# Reading a helix-on-strand interface: a minibinder against a GreA/GreB family elongation factor

The landmark of this site is an exposed tyrosine on a β-strand with arginines on the strands around it: a flat aromatic surface set in positive charge. It belongs to a GreA/GreB family elongation factor from Phenylobacterium sp., and the binder is a 92-residue minibinder. The structures and the changes in binding described here are all computed; none has been measured at the bench.

Target sequence: MISHPSSSARPPAVYITRADYEQLSPRAEALRHTVVGQSLQTELERAILAPDRSTRAFVKLGSTIAYEDLANGAVRRLKLCLPEDASLDDMRLSVLTPVGAALIGASVGQVFEYVVSDGRVRRLRVLEVGDDA

Starting binder: SIREILYKIKMLALEIVGTIQEALMFGESIEKEKIEKKIKIIKDNIKFLKKMLKETKDKEDKKAIKKLIKKLKKYLKFIIKNKEKLINLKKQ

Computed backbone of the complex, before any changes:
């Protein structure tokens, strides 16, 4: 990839199931005055509704994701979940976090930016998406 | 309504805890002032819920308020336990 950092790259397409939309919309609204809540609302507004029988592979609530942090090349694995189900010990990450909000709806190969708590911008690339049946 | 207020308090607390968990998971530091602000938010909400509990007569609402206070106290303990670790990670 030879694009410059300031180039006008369009954000990648994101997908959402109706079930996930229904779970996430009220939580994003409750947090509309926070950065994470606003980020999630933006993703929900632009997301493409996928039919329940869609064959597209994208990050859902409950997905296991491998991703690369482009700042340092580290590869990490986690399961994305509702805030109520988050667990540090079990590597379940809340969707109501900078990384989690960036991951929901993403497809393999997509690169996303997120803002860490100190204001720095970081980029991640989705490497694998695994879903339980 | 009381349930809407409880829901918003719960979601804010979960957002705070999730951010702390994310930072710990990825080895990211958080500034001392920002952690202290998050702690104050949870403490203030516990005080608010205790006042609401005293003023609430409905049995099911009282039960919901008590349950949320217990959760917020657990979250507060978690954040305080990890505060020094999160501050020191920025030295890297």
């Amino acid at each position: 990839m030879i694009s410059h950092p300031s180039s006008s790259a369009r954000p990648p397409a994101v997908y959402i199931t109706r079930a996930d939309y229904e779970q996430l919309s009220p939580r994003a609204e409750a947090l509309r005055h926070t950065v994470v809540g606003q980020s999630l609302q933006t993703e929900l507004e632009r997301a493409i509704l996928a039919p329940d029988r869609s064959t597209r592979a994208f990050v859902k609530l409950g997905s296991t994701i491998a991703y690369e942090d482009l700042a340092n090349g580290a590869v990490r694995r986690l399961k994305l979940c509702l805030p109520e189900d988050a667990s540090l010990d079990d590597m379940r990450l809340s969707v109501l976090t900078p990384v989690g909000a960036a991951l929901i709806g993403a497809s393999v190969g997509q690169v996303f930016e997120y803002v860490v708590s100190d204001g720095r911008v970081r980029r991640l690339r989705v490497l694998e998406v695994g879903d339980d049946a | 309504s009381i349930r809407e207020i409880l829901y918003k308090i719960k979601m804010l607390a979960l957002e705070i805890v999730g951010t702390i968990q994310e930072a710990l998971m990825f080895g990211e530091s958080i500034e001392k002032e920002k952690i202290e602000k998050k702690i104050k938010i949870i403490k203030d909400n516990i005080k608010f819920l205790k006042k609401m509990l005293k003023e609430t007569k409905d049995k099911e609402d009282k039960k919901a308020i008590k349950k949320l206070i217990k959760k917020l106290k657990k979250y507060l303990k978690f954040i305080i336990k990890n505060k020094e670790k999160l501050i020191n990670l920025k030295k890297q």

The tyrosine is the target's Tyr67, with Arg76 and Arg122 nearby. The binder lays its helix 1 across the site. The early part of that helix meets a target helix at Ala30 and Leu31, the middle passes Pro83, Glu84 and Thr97, and the end reaches the strands. In the starting design, Glu22 hydrogen-bonds to Thr97 and to the backbone of Val99, Phe26 covers Tyr67, and Glu28, in the loop after the helix, pairs with Arg122.

## The strand face around Tyr67 and Arg122

The first variant carries E15M and F26M in helix 1 and E28D in the loop. Set against the starting design, it is predicted to be a stronger binder, so it becomes the parent. Glu15 touches only Leu31, while Met15 also covers Thr34 and Val36. Met26 gives up Phe26's contacts with Arg76, Leu78 and Val99, keeps Tyr67, and adds Tyr114 plus a backbone hydrogen bond to Arg122. Asp28 keeps the salt bridge to Arg122 and gains a hydrogen bond to Tyr114. One plausible contribution is that an apolar side chain suits Leu31 and Val36 better than a charged one, but the three mutations aren't separated.

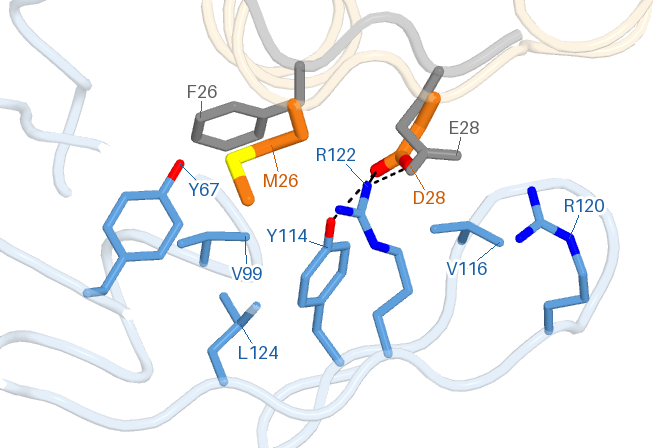
Close-up of F26M and E28D near target residues Tyr67, Tyr114 and Arg122, with the old side chains in gray, the new ones in orange and the target's residues in blue. The close-ups each come from a single predicted structure, whose polar contacts are dashed; only those that persist from model to model count as bonds in the text.

## The middle of helix 1, from Pro83 to Thr97

Next come L14K, G18S and E22D, all on helix 1. Note re L14K/G18S/E22D: predicted to weaken affinity for the target by a wide margin, so the parent stays. Lys14 still lies against Pro83 and Glu84, as Leu14 does, and Ser18 makes only marginal contacts. Asp22 keeps its hydrogen bond to Thr97 but loses Val99 entirely, including the bond to its backbone. Asp is one carbon shorter than Glu, which probably limits its reach here. New backbone hydrogen bonds from Met25 to Arg76 and from Glu31 to Ser117 don't make up the difference.

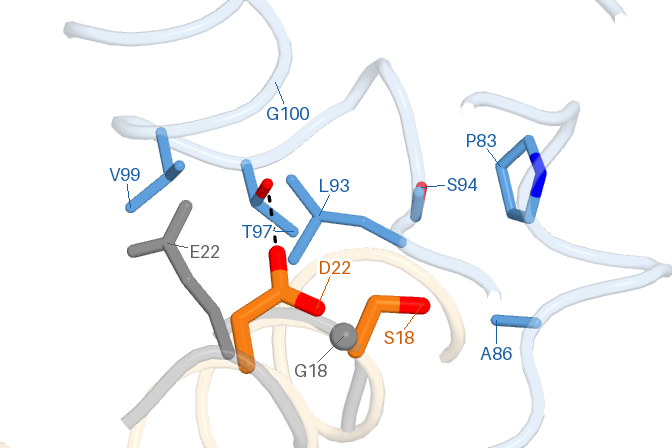
Close-up of E22D and G18S with target residues Leu93, Thr97 and Val99.

The next variant combines L14N and M15Q on helix 1 with I30N in the loop. Binding-wise, it is predicted to be severely impaired, and the parent is kept. Asn14 touches Pro83 but no longer Glu84. Gln15 keeps Leu31 and loses Thr34 and Val36. Asn30 trades Ser117 for Pro98. Elsewhere, Leu12 comes off Leu31 and Asp28 loses its hydrogen bond to Tyr114, though it picks up a salt bridge with Arg120. The likely problem is polarity: two amide side chains replace apolar ones against a largely greasy patch.

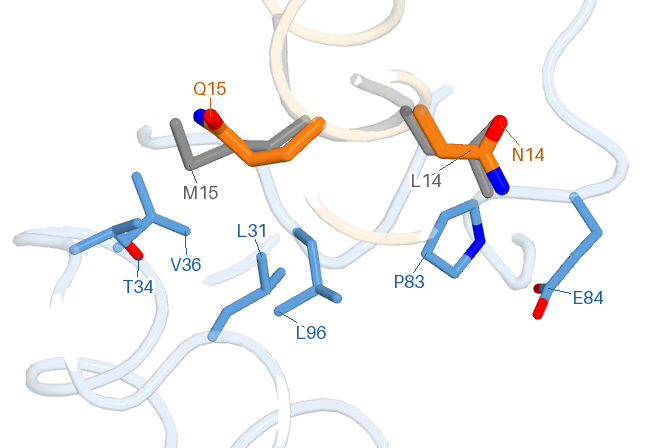
Close-up of M15Q and L14N with target residues Leu31, Val36, Pro83 and Glu84.

L14A and Q21L on helix 1, with D28E in the loop — together predicted to weaken binding to the target greatly. The parent doesn't change. Ala14 reaches only Pro83. Leu21 actually does more than Gln21, settling against Ala86 and Leu88. Glu28 holds the salt bridge to Arg122 but drops the hydrogen bond to Tyr114, and Met26 loses both Tyr114 and its backbone bond to Arg122. Alanine's small size may leave the Pro83/Glu84 area underfilled, though the loop change could matter just as much.

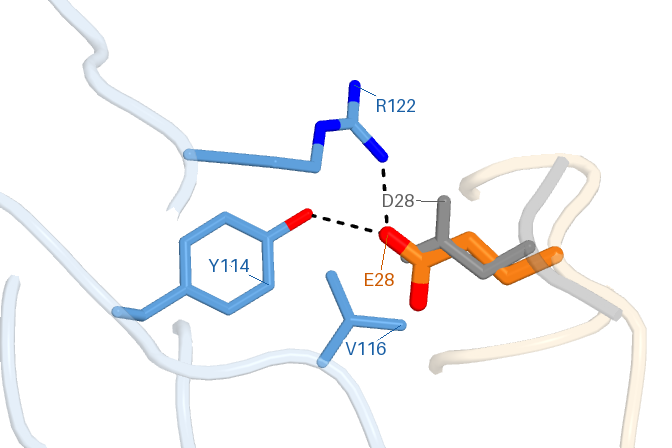
Close-up of D28E with target residues Tyr114, Val116 and Arg122.

Introducing L14V, L24F and D28I into the binder is predicted to cut its affinity for the target sharply, so the parent carries on. Val14 again meets Pro83 without Glu84. Phe24 covers Leu88 just as Leu24 does. Ile28 rests on Tyr114 and Val116 but makes neither the hydrogen bond to Tyr114 nor the salt bridge to Arg122. An uncharged side chain can't pair with that arginine, which is a reasonable suspect for part of the loss.

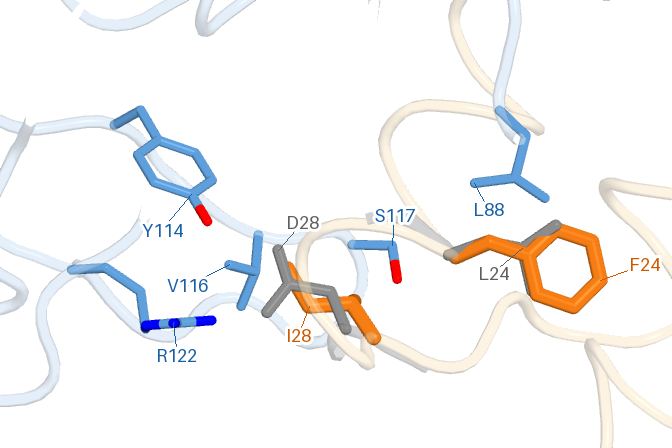
Close-up of D28I and L24F with target residues Leu88, Tyr114, Val116 and Arg122.

## The Leu88 edge and the loop near Asp118

The next variant has K8P near the start of helix 1, Q21I further along it and S29P in the loop. Set against the parent, it is predicted to be a stronger binder, and it takes over as the parent. Pro8 gives up Lys8's contact with Ala30 and finds no lasting replacement. Ile21 sits firmly against Ala86, Ser87 and Leu88, where Gln21 only grazes them. Pro29 stays peripheral. Glu22 also reaches Pro98, and the binder's Lys91 now forms a salt bridge with Asp118. The apolar Ile21 probably suits Ala86 and Leu88 better than an amide does, but the two prolines came along with it.

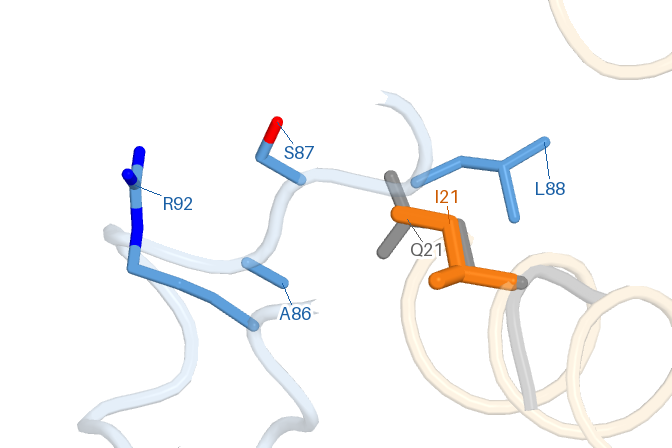
Close-up of Q21I with target residues Ala86, Ser87 and Leu88.

Y7P and E22D on helix 1 come with K91L in the loop near the binder's C-terminus. Note re Y7P/E22D/K91L: predicted to weaken affinity for the target, so the parent holds. Pro7 loses Tyr7's contact with Ala30. This time Asp22 keeps both hydrogen bonds, to Thr97 and to the backbone of Val99, and gives up only Pro98. Leu91 has no charge to offer Asp118, so that salt bridge goes, which may be part of the cost. Met11 picks up Pro83 and Leu96.

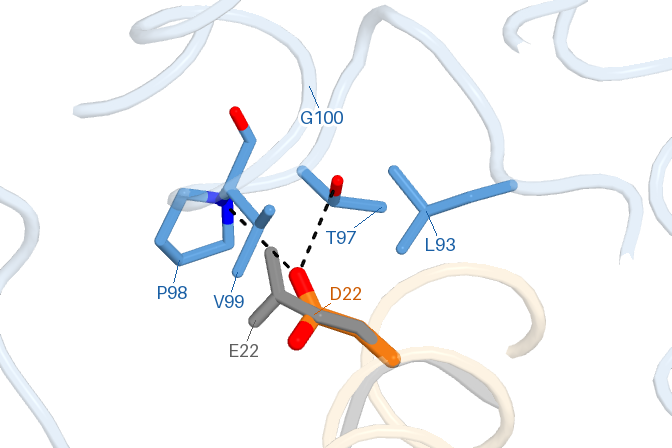
Close-up of E22D with target residues Leu93, Thr97, Pro98 and Val99.

The following variant carries M26A on helix 1, D28P in the loop and K91H near the C-terminus. Binding-wise, it is predicted to be impaired, and the parent stays. In the parent, Met26 covers Tyr67, Val99 and Tyr114; Ala26 meets only Arg76. Pro28 still touches Val116 and Arg122 but makes no hydrogen bond or salt bridge. His91 has no stable partner, so the link to Asp118 is gone. Alanine is probably too small to cover Tyr67, but three contact sites fail at once.

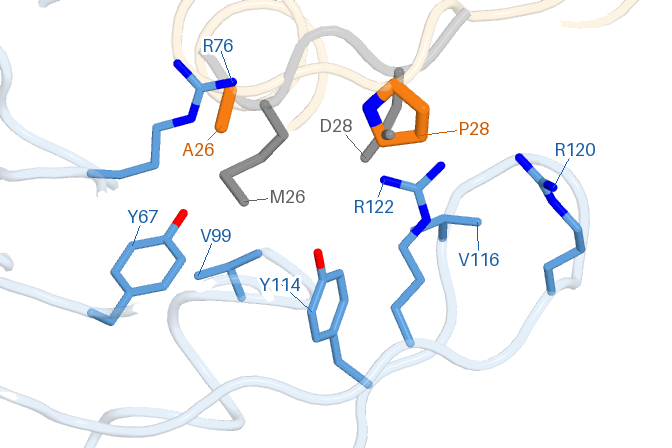
Close-up of M26A and D28P with target residues Tyr67, Arg76, Tyr114 and Arg122.

K10D and M26K on helix 1, D28L in the loop — predicted to weaken binding to the target badly. The parent is unchanged. Asp10 makes no lasting contact. Lys26 leaves Tyr67, Val99 and Tyr114 and ends up against Arg76. Leu28 holds on to nothing that Asp28 had. The simplest inference is charge: a lysine beside Arg76 is a poor match, and the acid that balances Arg122 has been removed.

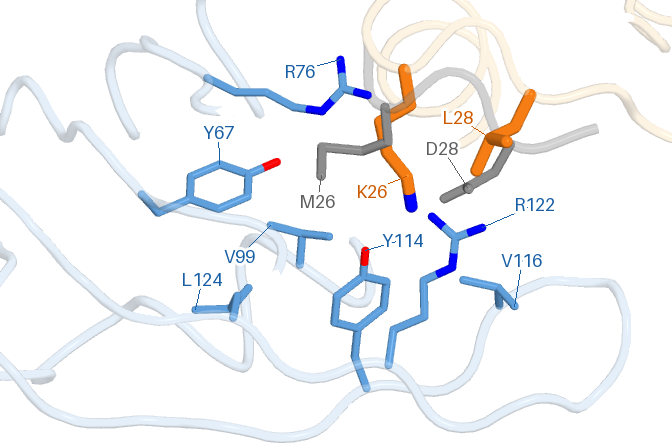
Close-up of M26K and D28L with target residues Tyr67, Arg76, Tyr114 and Arg122.

## Filling space along helix 1

Introducing M11Y, E22Y and L24V, all on helix 1, is predicted to reduce the binder's affinity for the target greatly, so the parent remains. Tyr11 looks productive: it keeps Arg27, Ala30 and Leu31, adds Pro83 and Glu84, and hydrogen-bonds to Arg27 and Glu84. Val24 keeps Leu88. Tyr22, however, loses Thr97, Pro98 and the bond to Val99's backbone, gaining a hydrogen bond to Tyr114. Tyr7 and Leu12 also come away from Ala30 and Leu31. A bulky aromatic ring is probably a poor stand-in for Glu22, whatever Tyr11 adds.

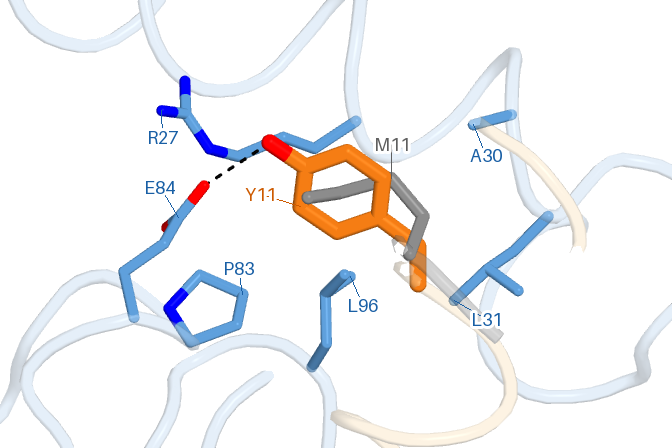
Close-up of M11Y with target residues Arg27, Leu31, Pro83 and Glu84.

Now K10R and G18A on helix 1, with I30L in the loop. Set against the parent, this variant is predicted to be a weaker binder, and it isn't carried forward. Arg10 gains a salt bridge with Glu84. Ala18 and Leu30 remain at the margins, much like the residues they replace. The losses are elsewhere: Glu22 leaves Pro98, and Glu31 loses its hydrogen bond and its packing against Ser117. These contacts don't clearly explain the result.

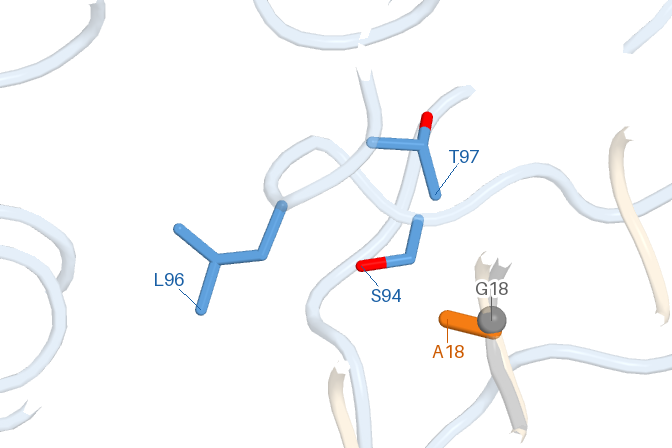
Close-up of G18A with target residues Ser94, Leu96 and Thr97.

## Polar anchors at Thr97, Arg122 and Ser117

The next variant has E22R on helix 1, D28L in the loop and K34L on helix 2. Note re E22R/D28L/K34L: predicted to weaken affinity for the target drastically, leaving the parent in place. In the parent, these residues supply the hydrogen bonds to Thr97 and Val99's backbone, the salt bridge to Arg122, and the hydrogen bonds to Ser117 and its backbone. The model doesn't settle on a trustworthy bound arrangement for the variant, so its new contacts can't be read. Removing two acids that face a positively charged surface is a likely handicap.

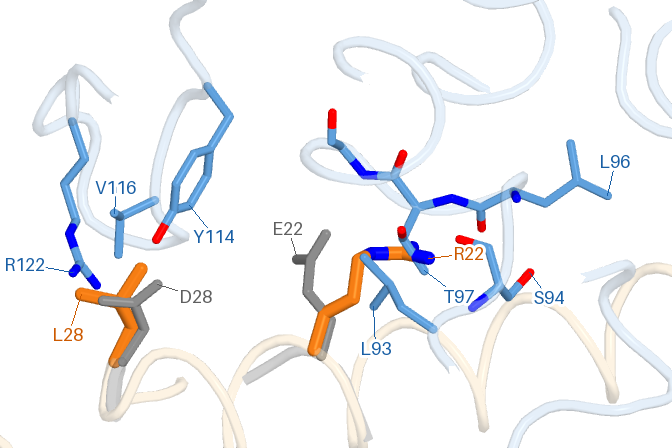
Close-up of E22R and D28L, with the variant laid onto the earlier design's pose, near target residues Thr97, Pro98, Tyr114 and Arg122.

## Side-chain shape at Leu88 and Tyr67

I21W and M26L on helix 1 are paired with I30E in the loop. Binding-wise, this variant is predicted to be heavily impaired, so the parent stays. Trp21 keeps Ser87 and Leu88 and trades Ala86 for Arg92. Leu26 retains Val99 and the backbone hydrogen bond to Arg122 but loses both Tyr67 and Tyr114. Glu30 gains a hydrogen bond to Ser117, while Glu31 loses its own. Leucine is apolar like methionine, so polarity isn't the issue at 26; its different shape may cover the two tyrosines less well.

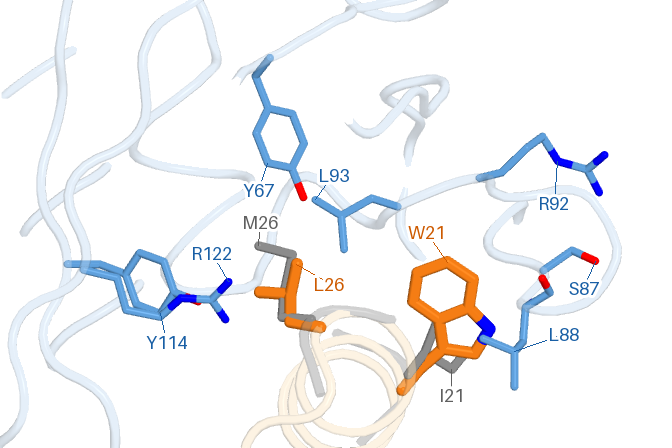
Close-up of M26L and I21W with target residues Tyr67, Leu88, Arg92 and Tyr114.

I21L and M26H on helix 1, D28Q in the loop — predicted to weaken binding to the target. The parent is kept. Leu21 holds Ala86 and Leu88 but not Ser87. His26 hydrogen-bonds to Tyr67 and stays on Val99, but it loses Tyr114, and its backbone bond moves from Arg122 to Arg76. Gln28 only skims the residues that Asp28 engages. Being neutral, it can't form the salt bridge to Arg122, which probably costs something.

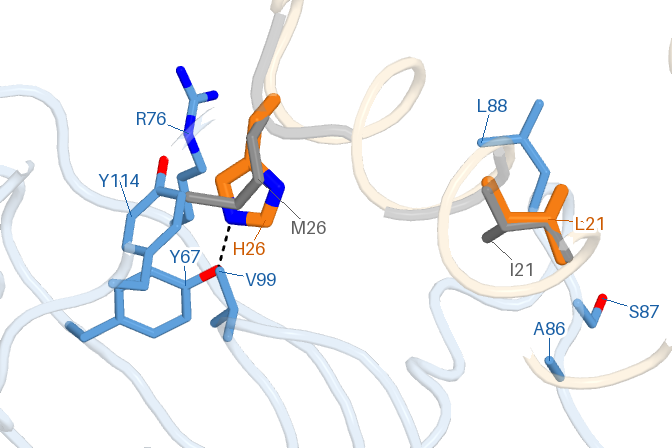
Close-up of M26H and I21L with target residues Tyr67, Arg76, Ala86 and Leu88.

Introducing M11Y, M25R and M26W, all on helix 1, is predicted to lower the binder's affinity for the target severely, and the parent is retained. Tyr11 again spreads over Pro83 and Glu84 and hydrogen-bonds to Glu84. Arg25 hydrogen-bonds to the backbones of Ser87 and Arg92 but loses Leu88 and Leu93. Trp26 contacts only Arg76, leaving Tyr67, Val99 and Tyr114. A charged side chain is probably a poor replacement for Met25 among those apolar residues.

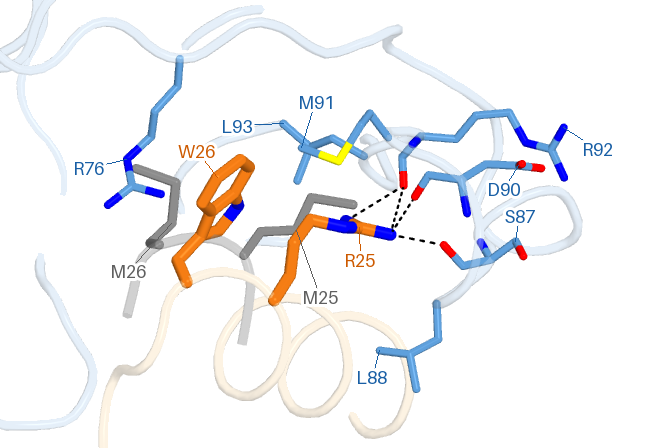
Close-up of M25R and M26W with target residues Arg76, Leu88, Met91 and Leu93.

## Charge, length and the Thr97 anchor

The next variant carries L12I, M15A and E22Q on helix 1. Set against the parent, it is predicted to be an equivalent binder, so the parent stays in place. Ile12 covers Leu31 as before. Ala15 loses Thr34 and Val36 and only grazes Leu31. Gln22 reproduces every contact of Glu22, including the hydrogen bonds to Thr97 and to Val99's backbone. Gln is about as long as Glu and also hydrogen-bonds, so the negative charge may matter little at this position.

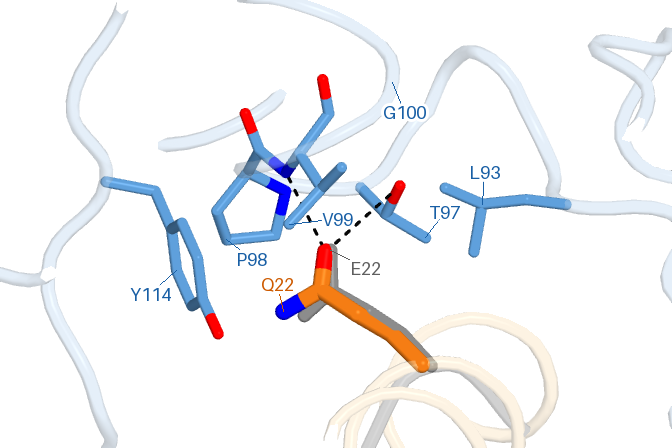
Close-up of E22Q with target residues Leu93, Thr97, Pro98 and Val99.

I21F and M25D on helix 1 join K91R near the C-terminus. Note re I21F/M25D/K91R: predicted to weaken affinity for the target very strongly, and the parent stands. Phe21 shifts from Ala86 and Ser87 toward Met91 and Leu93. Asp25 forms salt bridges with Arg76 and Arg122 and a hydrogen bond to Tyr67, but gives up Leu88, Met91 and Leu93, and Met26 loses both tyrosines. Arg91 keeps the positive charge yet loses Asp118 and sits near Arg120. The new charge pairs probably don't repay the lost apolar cover.

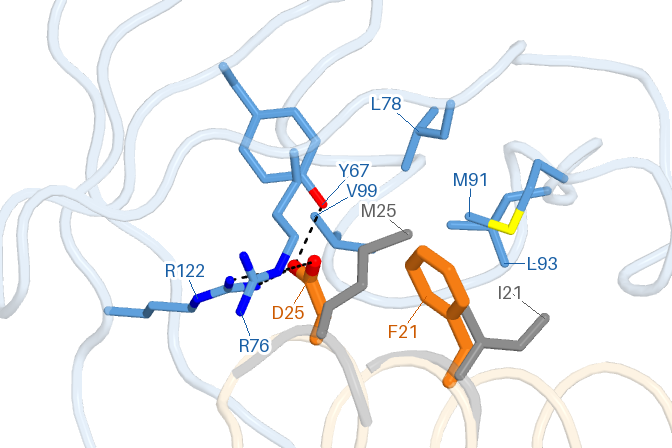
Close-up of M25D and I21F, with the old binder laid onto the new pose, near target residues Tyr67, Arg76, Met91 and Arg122.

L12V and E22I on helix 1 come with E31H in the loop. Binding-wise, this variant is predicted to be greatly impaired, and the parent is not replaced. Val12 still covers Leu31. Ile22 keeps Leu93 and Val99 but loses Thr97 and Pro98 along with both hydrogen bonds, which a hydrocarbon side chain can't make. His31 loses its hydrogen bond to Ser117, and Lys91 loses Asp118. The missing polar anchor at 22 is a sensible suspect.

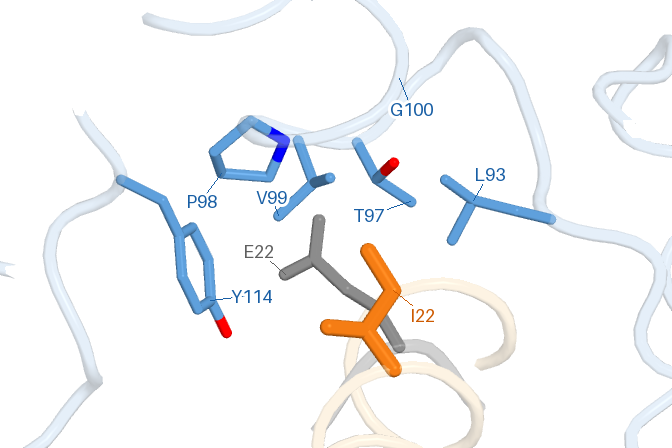
Close-up of E22I with target residues Leu93, Thr97, Pro98 and Val99.

## The final complex

The best design is the parent set by K8P, Q21I and S29P, which also carries E15M, F26M and E28D. It is predicted to bind far more strongly than the starting design, with a confidently modelled interface.

Final binder: SIREILYPIKMLALMIVGTIIEALMMGDPIEKEKIEKKIKIIKDNIKFLKKMLKETKDKEDKKAIKKLIKKLKKYLKFIIKNKEKLINLKKQ

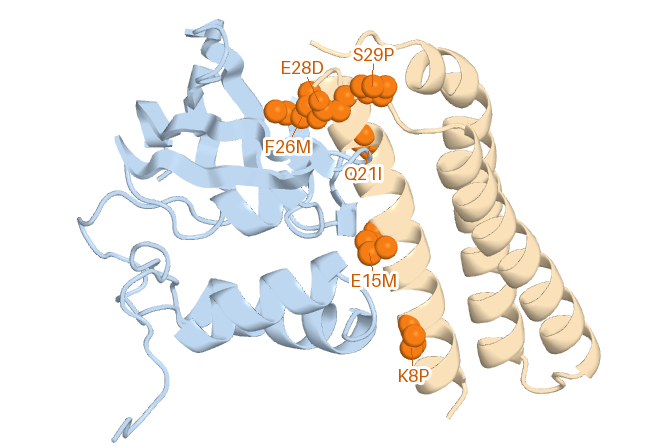
The whole final complex, with the target in pale blue, the binder in pale orange and the side chains that differ from the start as orange spheres.

## What this target wants from a binder

The predictions favor an apolar stripe along helix 1 with a few well-placed polar anchors. Because mutations came in groups, each lesson below is a tendency, not an isolated effect.

At 14, keep leucine against Pro83 and Glu84: every variant replacing it, with Lys, Asn, Ala or Val, is predicted to be far weaker. At 21, an apolar side chain suits Ala86 and Leu88, and Ile is the best placed so far; variants with Leu, Trp or Phe all fall behind. Met25 and Met26 cover Leu88, Met91 and Leu93, and Tyr67, Val99 and Tyr114. Charged replacements at either position look unpromising, and no other side chain tried at 26 does better. Position 15 is more forgiving: Met came in with an improvement, yet Ala appears in an equivalent variant.

At 22, the predictions favor a side chain of Glu's length that can hydrogen-bond to Thr97 and the backbone of Val99. Gln seems acceptable; Asp, Tyr, Arg and Ile appear only in weaker variants. At 28, Asp serves both Tyr114 and Arg122, and none of its replacements, Glu included, keeps both interactions in a readable model. Lys91 pairs with Asp118, a contact lost with Leu, His and Arg alike.

Finally, be wary of counting contacts. M11Y adds them in both of its variants, and M25D adds salt bridges, yet all three variants are predicted to be much weaker. What the predictions favor is keeping the apolar cover and the existing anchors together.